Interviewer: The target is ribonuclease Z from Aquirufa: MDKTAYQSIDHYIESQDVDKHDRLQVIRKIMQQLIPESVEVISYHMPAFKWKGKIVAYFGAFKDHISLFPHASCIEAFQDQSKNYVMSKGTIQFPMNKELPQGLIREMIQFRIQEMELQIKMKKSK

The starting nanobody is: EVQLVESGGGVVQPGGSLRLSCAASGFTLSRYVMYWYRQAAGIERELIAGIYPVGPTLYADSVKGRFTISRDNSENTMYLQMNSLRAEDTGLYYCVKMPQIIIGRPIGDDVWGQGTLVTVSS

This is the structural model for those sequences.
């Protein structure tokens, strides 16, 4: 199968299994609400949101879960709050047989925004 | 009204220690990213330490291993423990509150305290 060149997050979502659509739209809405100045992009063949020239997080659908890719620092910061989910260095999986944890997702995205802002401030002060 | 009041500055010899305090009022300190800046005469302000609501801390390389940021949520107070002080650490130290992102509202400005002076002098 040739790699799909998704044109937009709309295109990506419509290309996924129907049972993934609502959860993908929920994550998209959370991102839009928290970062209204951000830009939707497709990067690494997945939905992502870019803010101040940098990626906040990626997300995408897989066979039996939705993954959020909020960078390794976020995964480390939320280990205690995310014990019930499969995690790797930069990834957390939300299985389709569980309710999507919208509160946790909001907190993780807020952390990423705060981290990005503080890192910008730290670079300017060096 | 949101206010930040720093205290604990003073004169110390090189190698000494100081503990700065930042008493917060008008908001719950633990719900915000809080940080310390310092400013020496004739130099740009330097962000030296930060603490996130979820607990992680961040340090500038210039203070890493010597300074520790912390908070006491019951006192609504943030601290900066400064050990192994050097002449280069002399400056005015500010406590700063980062605004919270609130859905449907403009992002606010950082809130600054008045500063507390630290002088490291032999």
């Amino acid at each position: 199968m040739d790699k799909t060149a998704y044109q937009s997050i709309d295109h990506y979502i419509e290309s996924q299994d129907v049972d993934k659509h609502d959860r993908l739209q929920v994550i998209r809405k959370i991102m839009q609400q928290l970062i209204p100045e951000s830009v939707e992009v497709i990067s690494y063949h997945m939905p992502a949101f870019k803010w101040k020239g940098k990626i906040v997080a990626y997300f995408g659908a897989f066979k039996d879960h939705i993954s959020l890719f909020p960078h390794a620092s976020c995964i480390e910061a939320f280990q205690d709050q995310s014990k019930n989910y499969v995690m790797s260095k930069g990834t957390i999986q939300f299985p389709m047989n569980k309710e999507l944890p919208q509160g946790l997702i909001r907190e993780m995205i807020q952390f990423r925004i705060q981290e990005m802002e503080l890192q910008i401030k730290m670079k300017k002060s060096k | 009204e949101v206010q930040l009041v720093e205290s604990g500055g003073g004169v110390v010899q090189p190698g000494g220690s100081l503990r700065l305090s930042c008493a917060a009022s008008g908001f719950t300190l633990s719900r915000y990213v809080m940080y310390w800046y310092r400013q020496a005469a004739g130099i740009e302000r330097e962000l030296i330490a930060g603490i996130y609501p979820v607990g992680p801390t961040l340090y500038a390389d210039s203070v890493k291993g010597r300074f520790t940021i912390s908070r006491d949520n019951s006192e609504n107070t943030m601290y900066l423990q400064m050990n192994s002080l050097r002449a280069e650490d002399t400056g005015l130290y500010y406590c700063v509150k980062m605004p919270q992102i609130i859905i449907g509202r403009p992002i606010g400005d950082d809130v600054w305290g008045q500063g507390t002076l630290v002088t490291v002098s032999s």

Designer: However plausible they look, all the structures and binding effects here are predictions, not measurements.

Interviewer: Numbering each chain sequentially, the first nanobody mutant has Tyr52Ala in CDR2 and Ile101Val in CDR3. Tyr52 lies against target Phe111, Gln114, Glu115 and Leu118, and Ile101 against target Ile113. What happens?

Designer: Predicted affinity decreases sharply, and no reliable pose emerges. Alanine probably leaves much of that helical surface uncovered, though either edit could contribute.

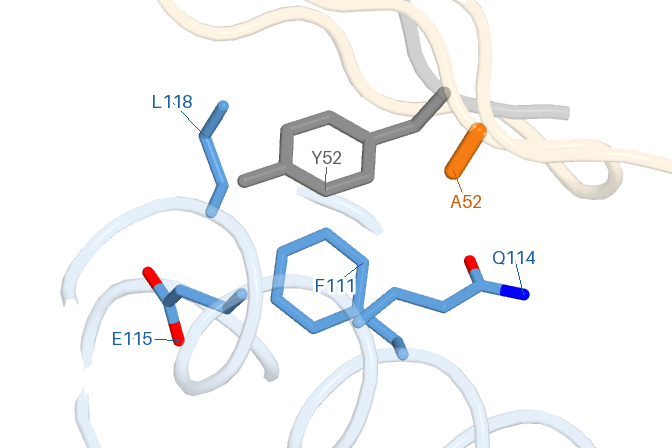
Tyr52Ala, with the old side chain gray, the new one orange, and target Phe111, Gln114, Glu115 and Leu118 blue. Dashes in these pictures mark polar contacts in a single prediction; a bond that most other predictions lack is treated as absent in the text.

Interviewer: What about Gly50Lys, Leu58Trp and Ile103Val? Gly50 has no steady partner, Leu58 meets target Leu118 and Met122, and Ile103 meets target Gln33.

Designer: This is a far poorer predicted binder, with no dependable placement. The bulkier lysine and tryptophan may crowd the interface.

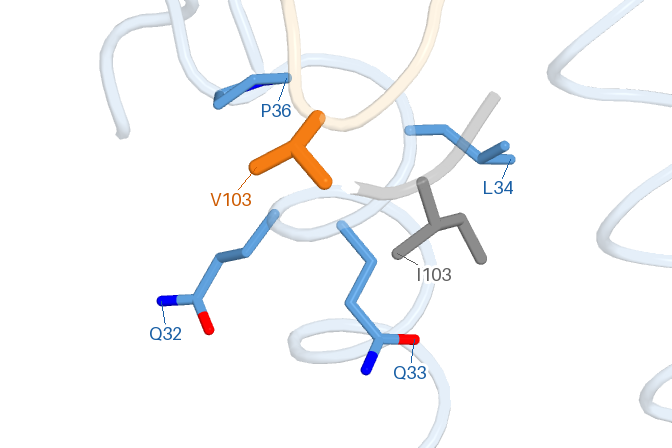
Ile103Val overlaid on the parent pose, near target Gln33, Leu34 and Pro36.

Interviewer: And Leu58His, Tyr59His and Ile101Asn? On the target, Leu58 covers Leu118 and Met122, Tyr59 grazes Met122, and Ile101 touches Ile113.

Designer: Together they are predicted to destabilize the complex greatly. The pose is uncertain, but polar replacements plausibly suit these hydrophobic partners badly.

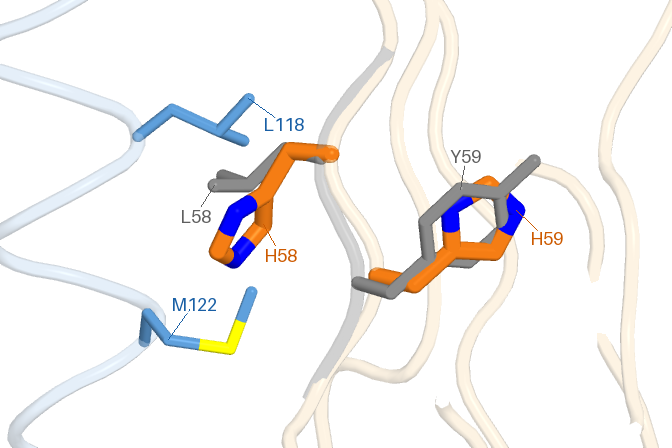
Leu58His and Tyr59His overlaid on the parent pose, beside target Leu118 and Met122.

Interviewer: Next come Tyr35Gln and Ile107His. Tyr35, in CDR1, contacts target Leu118 and Lys121, hydrogen bonding to the lysine, while Ile107 has no lasting contact.

Designer: Predicted affinity drops steeply, leaving no clear binding mode. I suspect the lost aromatic ring, although that edit is not isolated.

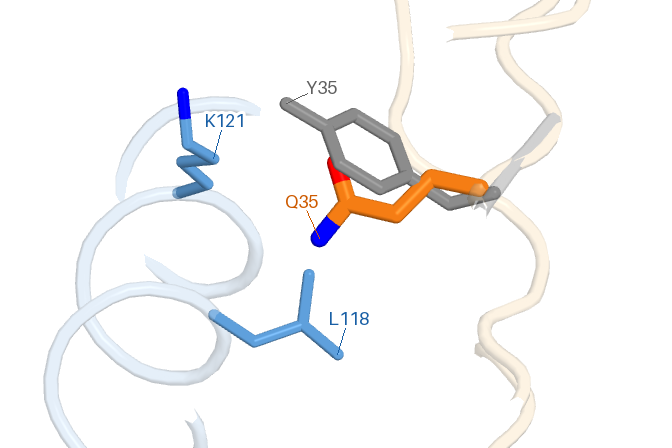
Tyr35Gln overlaid on the parent pose, with target Leu118 and Lys121.

Interviewer: How about Tyr52Asn with Asp110Glu? Tyr52 spans the target helix from Phe111 to Leu118, and Asp110 forms a salt bridge with target Lys121.

Designer: The pair is predicted to diminish binding severely, and the contacts cannot be trusted. Glutamate keeps the charge, so the small, polar asparagine seems the likelier cause.

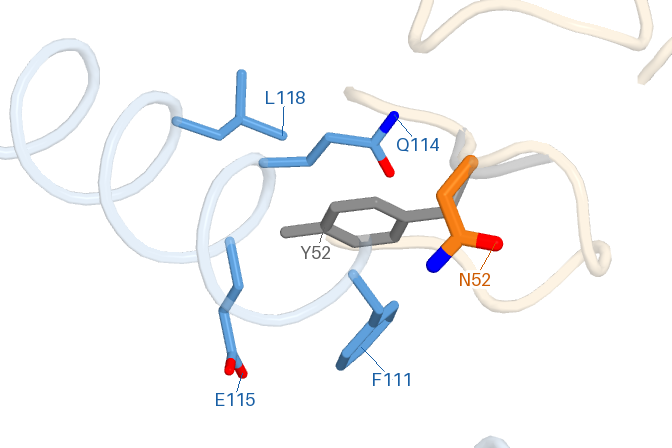
Tyr52Asn overlaid on the parent pose, facing target Phe111, Gln114, Glu115 and Leu118.

Interviewer: What does Ile103Arg do alone, where the isoleucine rests on target Gln33?

Designer: Predicted affinity increases greatly, and this becomes the parent sequence. Arg103 lies against target Pro36. Binder Pro53 and Pro56 gain target Gln114 and Phe111 respectively, and Ile101 gains a backbone hydrogen bond to target Gln110. Tyr35 loses its hydrogen bond, and Met98 leaves target Leu118. The binder may settle differently overall, since the arginine's own contact hardly explains so large a gain.

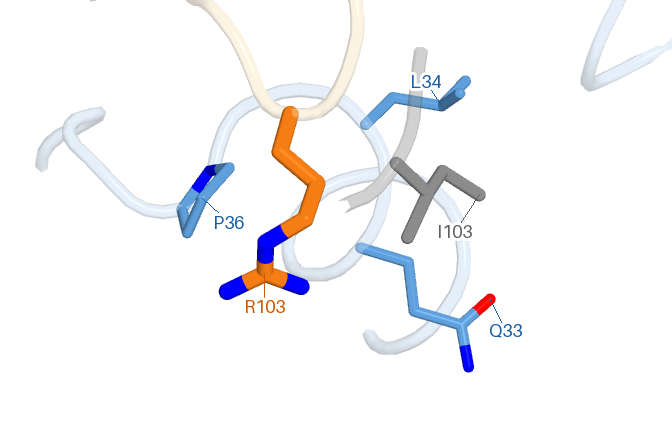
Ile103Arg, with the old binder overlaid on the new pose, near target Gln33, Leu34 and Pro36.

Interviewer: And Gly104Ile? That glycine's backbone hydrogen bonds to the backbone of target Leu34.

Designer: It is a much poorer predicted binder, without a convincing pose. A bulky, branched side chain probably obstructs the close approach of the backbones or distorts CDR3.

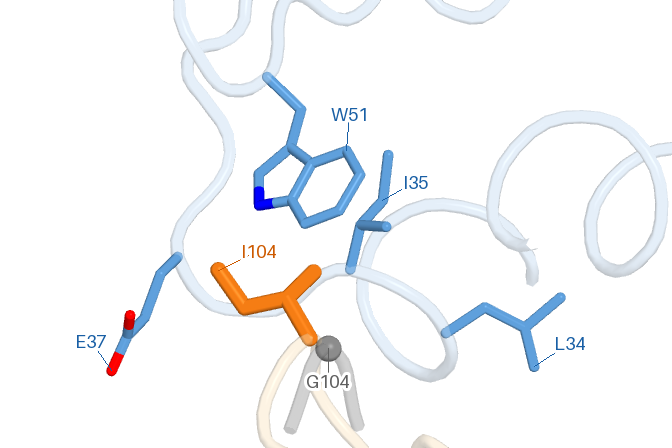
Gly104Ile amid target Leu34, Ile35, Glu37 and Trp51.

Interviewer: Consider Tyr52Phe, Leu58Gln and Pro99Ala. Tyr52 covers its helical patch, Leu58 touches target Leu118 and Met122, and Pro99 has no regular partner.

Designer: Predicted affinity is essentially unchanged, so the parent sequence stays. Phe52 keeps target Phe111, Glu115 and Leu118, while Gln58 trades hydrophobic packing for a hydrogen bond to target Glu115. The ring at 52 seems to matter more than its hydroxyl.

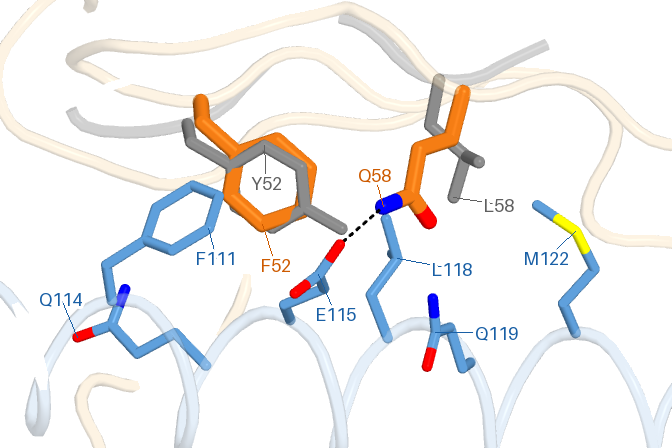
Tyr52Phe and Leu58Gln, with target residues including Phe111, Glu115, Leu118 and Met122.

Interviewer: What of Gly50Ser, Pro53Gly and Arg103Gly? Gly50 brushes target Leu118, Pro53 meets target Gln114, and Arg103 meets target Pro36.

Designer: They are predicted to destabilize the complex severely, and its geometry is unresolved. The new glycines may both remove packing and loosen the loops.

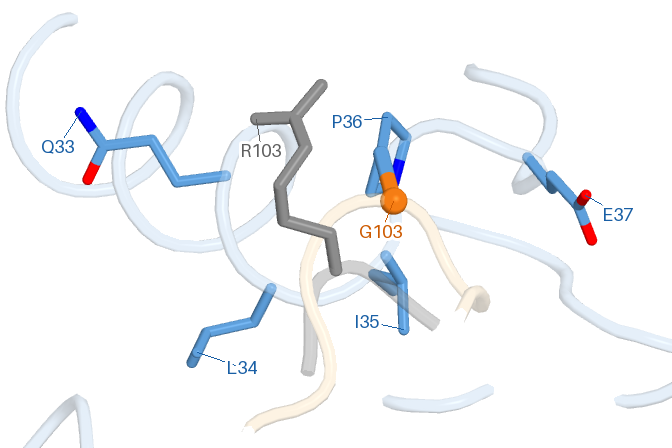
Arg103Gly beside the target stretch from Gln33 to Glu37.

Interviewer: Then Tyr52Pro with Gly104Asn, changing the ring on the target helix and the glycine bonded to target Leu34?

Designer: Predicted affinity falls a long way, with no credible pose. Proline could bend CDR2 while removing the ring, and asparagine may fit poorly at 104.

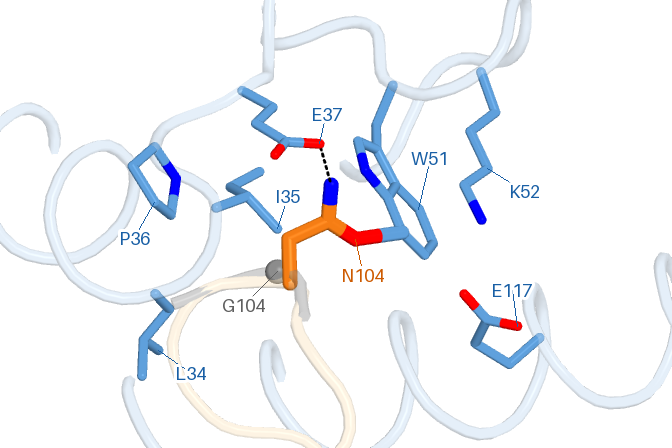
Gly104Asn among target residues including Leu34, Ile35, Glu37 and Trp51.

Interviewer: And Arg103Gly by itself, at the contact with target Pro36?

Designer: That is a poorer predicted binder. Gly103 only skims target Gln33, Leu34 and Pro36, suggesting that a side chain is useful here. The loss is milder than when Gly50Ser and Pro53Gly accompany it, so those probably add harm.

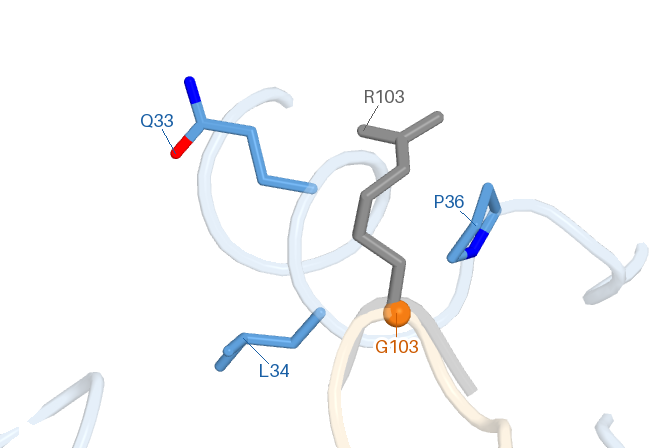
Arg103Gly with target Gln33, Leu34 and Pro36.

Interviewer: Suppose Tyr52Phe, on the helical patch, comes with Ile101Asn. Ile101 touches target Ile113 and Glu117 and has a backbone hydrogen bond to target Gln110.

Designer: The combination is predicted to diminish binding. Phe52 retains the tyrosine's partners, and Asn101 still meets Ile113 and Glu117, hydrogen bonding to the latter. Since Phe52 appears tolerated elsewhere, I infer that the new bond may not repay the lost hydrophobic surface.

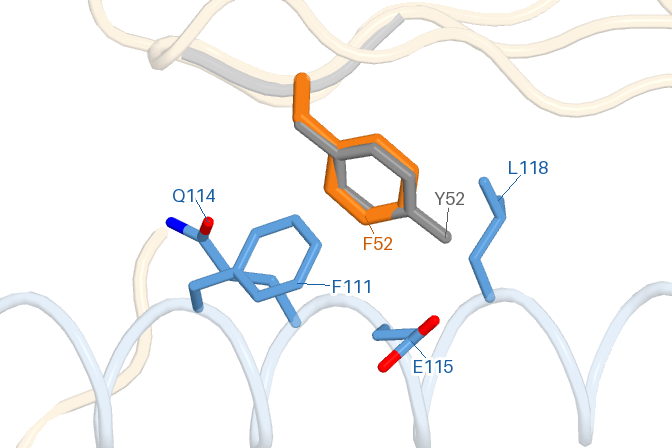
Tyr52Phe against target Phe111, Gln114, Glu115 and Leu118.

Interviewer: What if Tyr52Phe is paired instead with Gly104Ala, at the backbone link to target Leu34?

Designer: Predicted affinity holds about level, and neither edit is kept. Phe52 covers the same patch, while Ala104 preserves the backbone bond and touches target Ile35 and Trp51. There is apparently room for a methyl group.

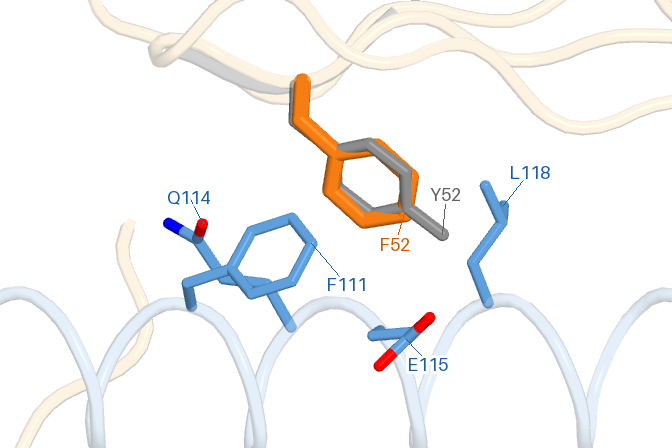
Tyr52Phe alongside target Phe111, Gln114, Glu115 and Leu118.

Interviewer: Now take Tyr52Phe, Leu58Gln and Arg103Gly. Tyr52 and Leu58 share target Leu118 on the helix, and Arg103 rests on target Pro36.

Designer: Predicted affinity decreases. Phe52 keeps its packing and Gln58 bonds to target Glu115, but Gly103 scarcely reaches the target. The result resembles Arg103Gly alone, which probably accounts for it.

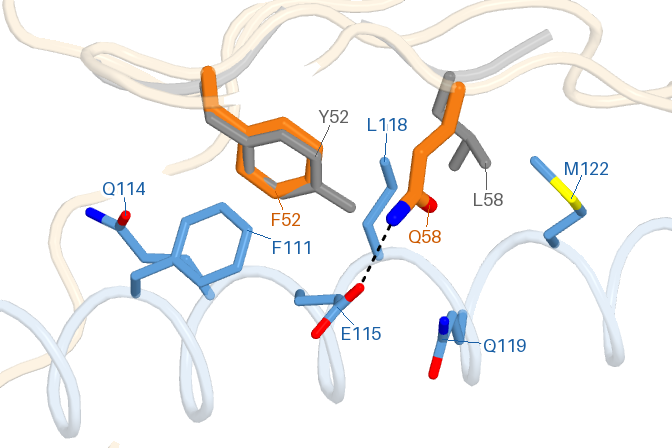
Tyr52Phe and Leu58Gln near target Phe111, Glu115, Leu118 and Met122.

Interviewer: How do Tyr52Met, Pro53Ser and Pro56Tyr fare? Tyr52 covers its usual patch, Pro53 touches target Gln114, and Pro56 touches target Ala77 and Phe111.

Designer: They are predicted to boost binding, and all enter the parent sequence. Met52 keeps the patch except Leu118, Ser53 hydrogen bonds to Gln114, and Tyr56 reaches target Ser73 and Glu76 as well as Ala77 and Phe111. Binder Leu58 loses target Met122. Wider coverage of the neighbouring helix may outweigh the losses, but no single edit can take the credit.

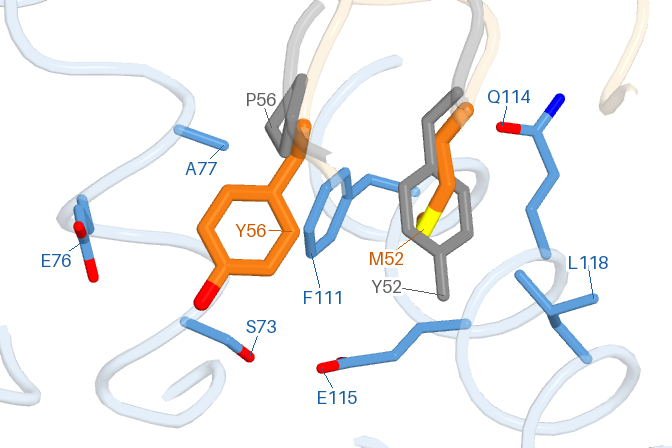
Tyr52Met and Pro56Tyr, with target residues including Ser73, Glu76, Ala77, Phe111 and Gln114.

Interviewer: What about Tyr35Phe and Gly104Ser? Tyr35 lies on target Leu118 and Lys121, and Gly104 bonds to target Leu34.

Designer: This mutant is a poorer predicted binder. Those contacts survive, and Ser104 adds target Glu37 and Trp51, so the contacts do not explain the decline.

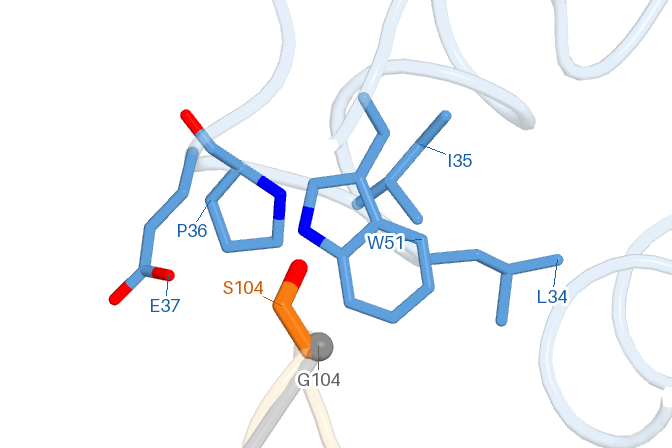
Gly104Ser near target Leu34, Ile35, Pro36, Glu37 and Trp51.

Interviewer: And Met52Tyr with Ser53Val? Met52 touches target Phe111, Gln114 and Glu115, and Ser53 hydrogen bonds to that glutamine.

Designer: The pair is predicted to stabilize the complex, and both edits are kept. Tyr52 regains target Leu118, Val53 sits against Gln114, and Leu58 recovers target Met122. Fuller packing plausibly outweighs the lost hydrogen bond.

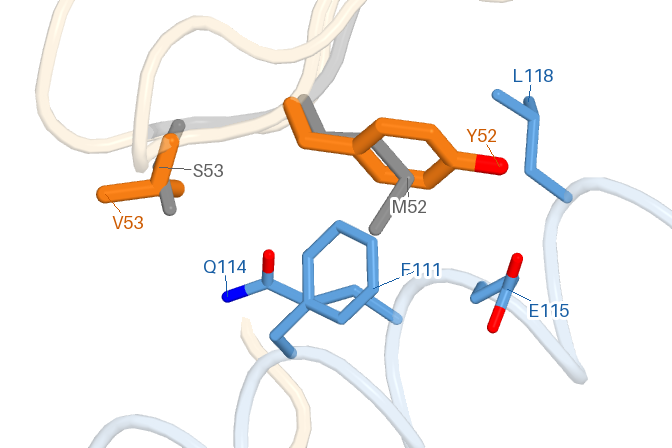
Met52Tyr and Ser53Val against target Phe111, Gln114, Glu115 and Leu118.

Interviewer: Which design is best overall?

Designer: That one, a far better predicted binder than the start, from which it differs by Pro53Val, Pro56Tyr and Ile103Arg: EVQLVESGGGVVQPGGSLRLSCAASGFTLSRYVMYWYRQAAGIERELIAGIYVVGYTLYADSVKGRFTISRDNSENTMYLQMNSLRAEDTGLYYCVKMPQIIRGRPIGDDVWGQGTLVTVSS

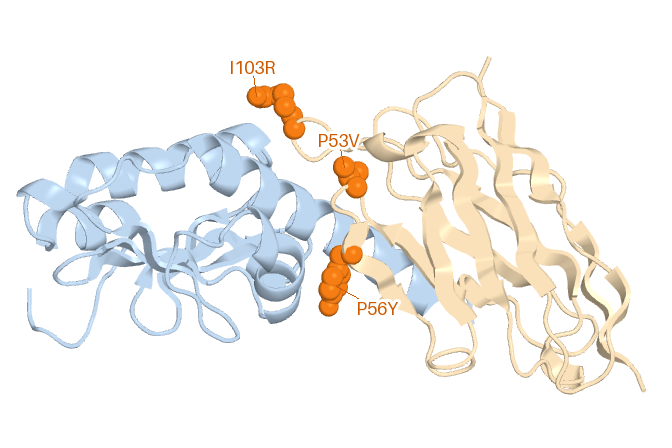
The final complex, with the target pale blue, the binder pale orange and side chains that differ from the start as orange spheres.

Interviewer: What does this target want from a binder?

Designer: The predictions favor broad, largely hydrophobic coverage of the target helix from Phe111 to Met122, supplied by binder Val33, Tyr35, Leu47, Tyr52, Val53, Val54, Leu58 and Met98. An aromatic ring suits position 52, though methionine serves in one combination, as does glutamine at 58. Binder Tyr56 extends the interface and hydrogen bonds to target Glu76.

In CDR3, they favor hydrophobic Ile101 against target Ile113, arginine at 103 against target Pro36, and glycine or perhaps alanine at 104 for the backbone bond to target Leu34. Binder Arg105 and Asp110 form salt bridges with target Glu37 and Lys121 respectively.

The clearest things to avoid are glycine at 103 and isoleucine's bulk at 104. Mutants with alanine, asparagine or proline at 52, asparagine at 101, or a replacement for Tyr35 are also poorer predicted binders, although those edits always come with others.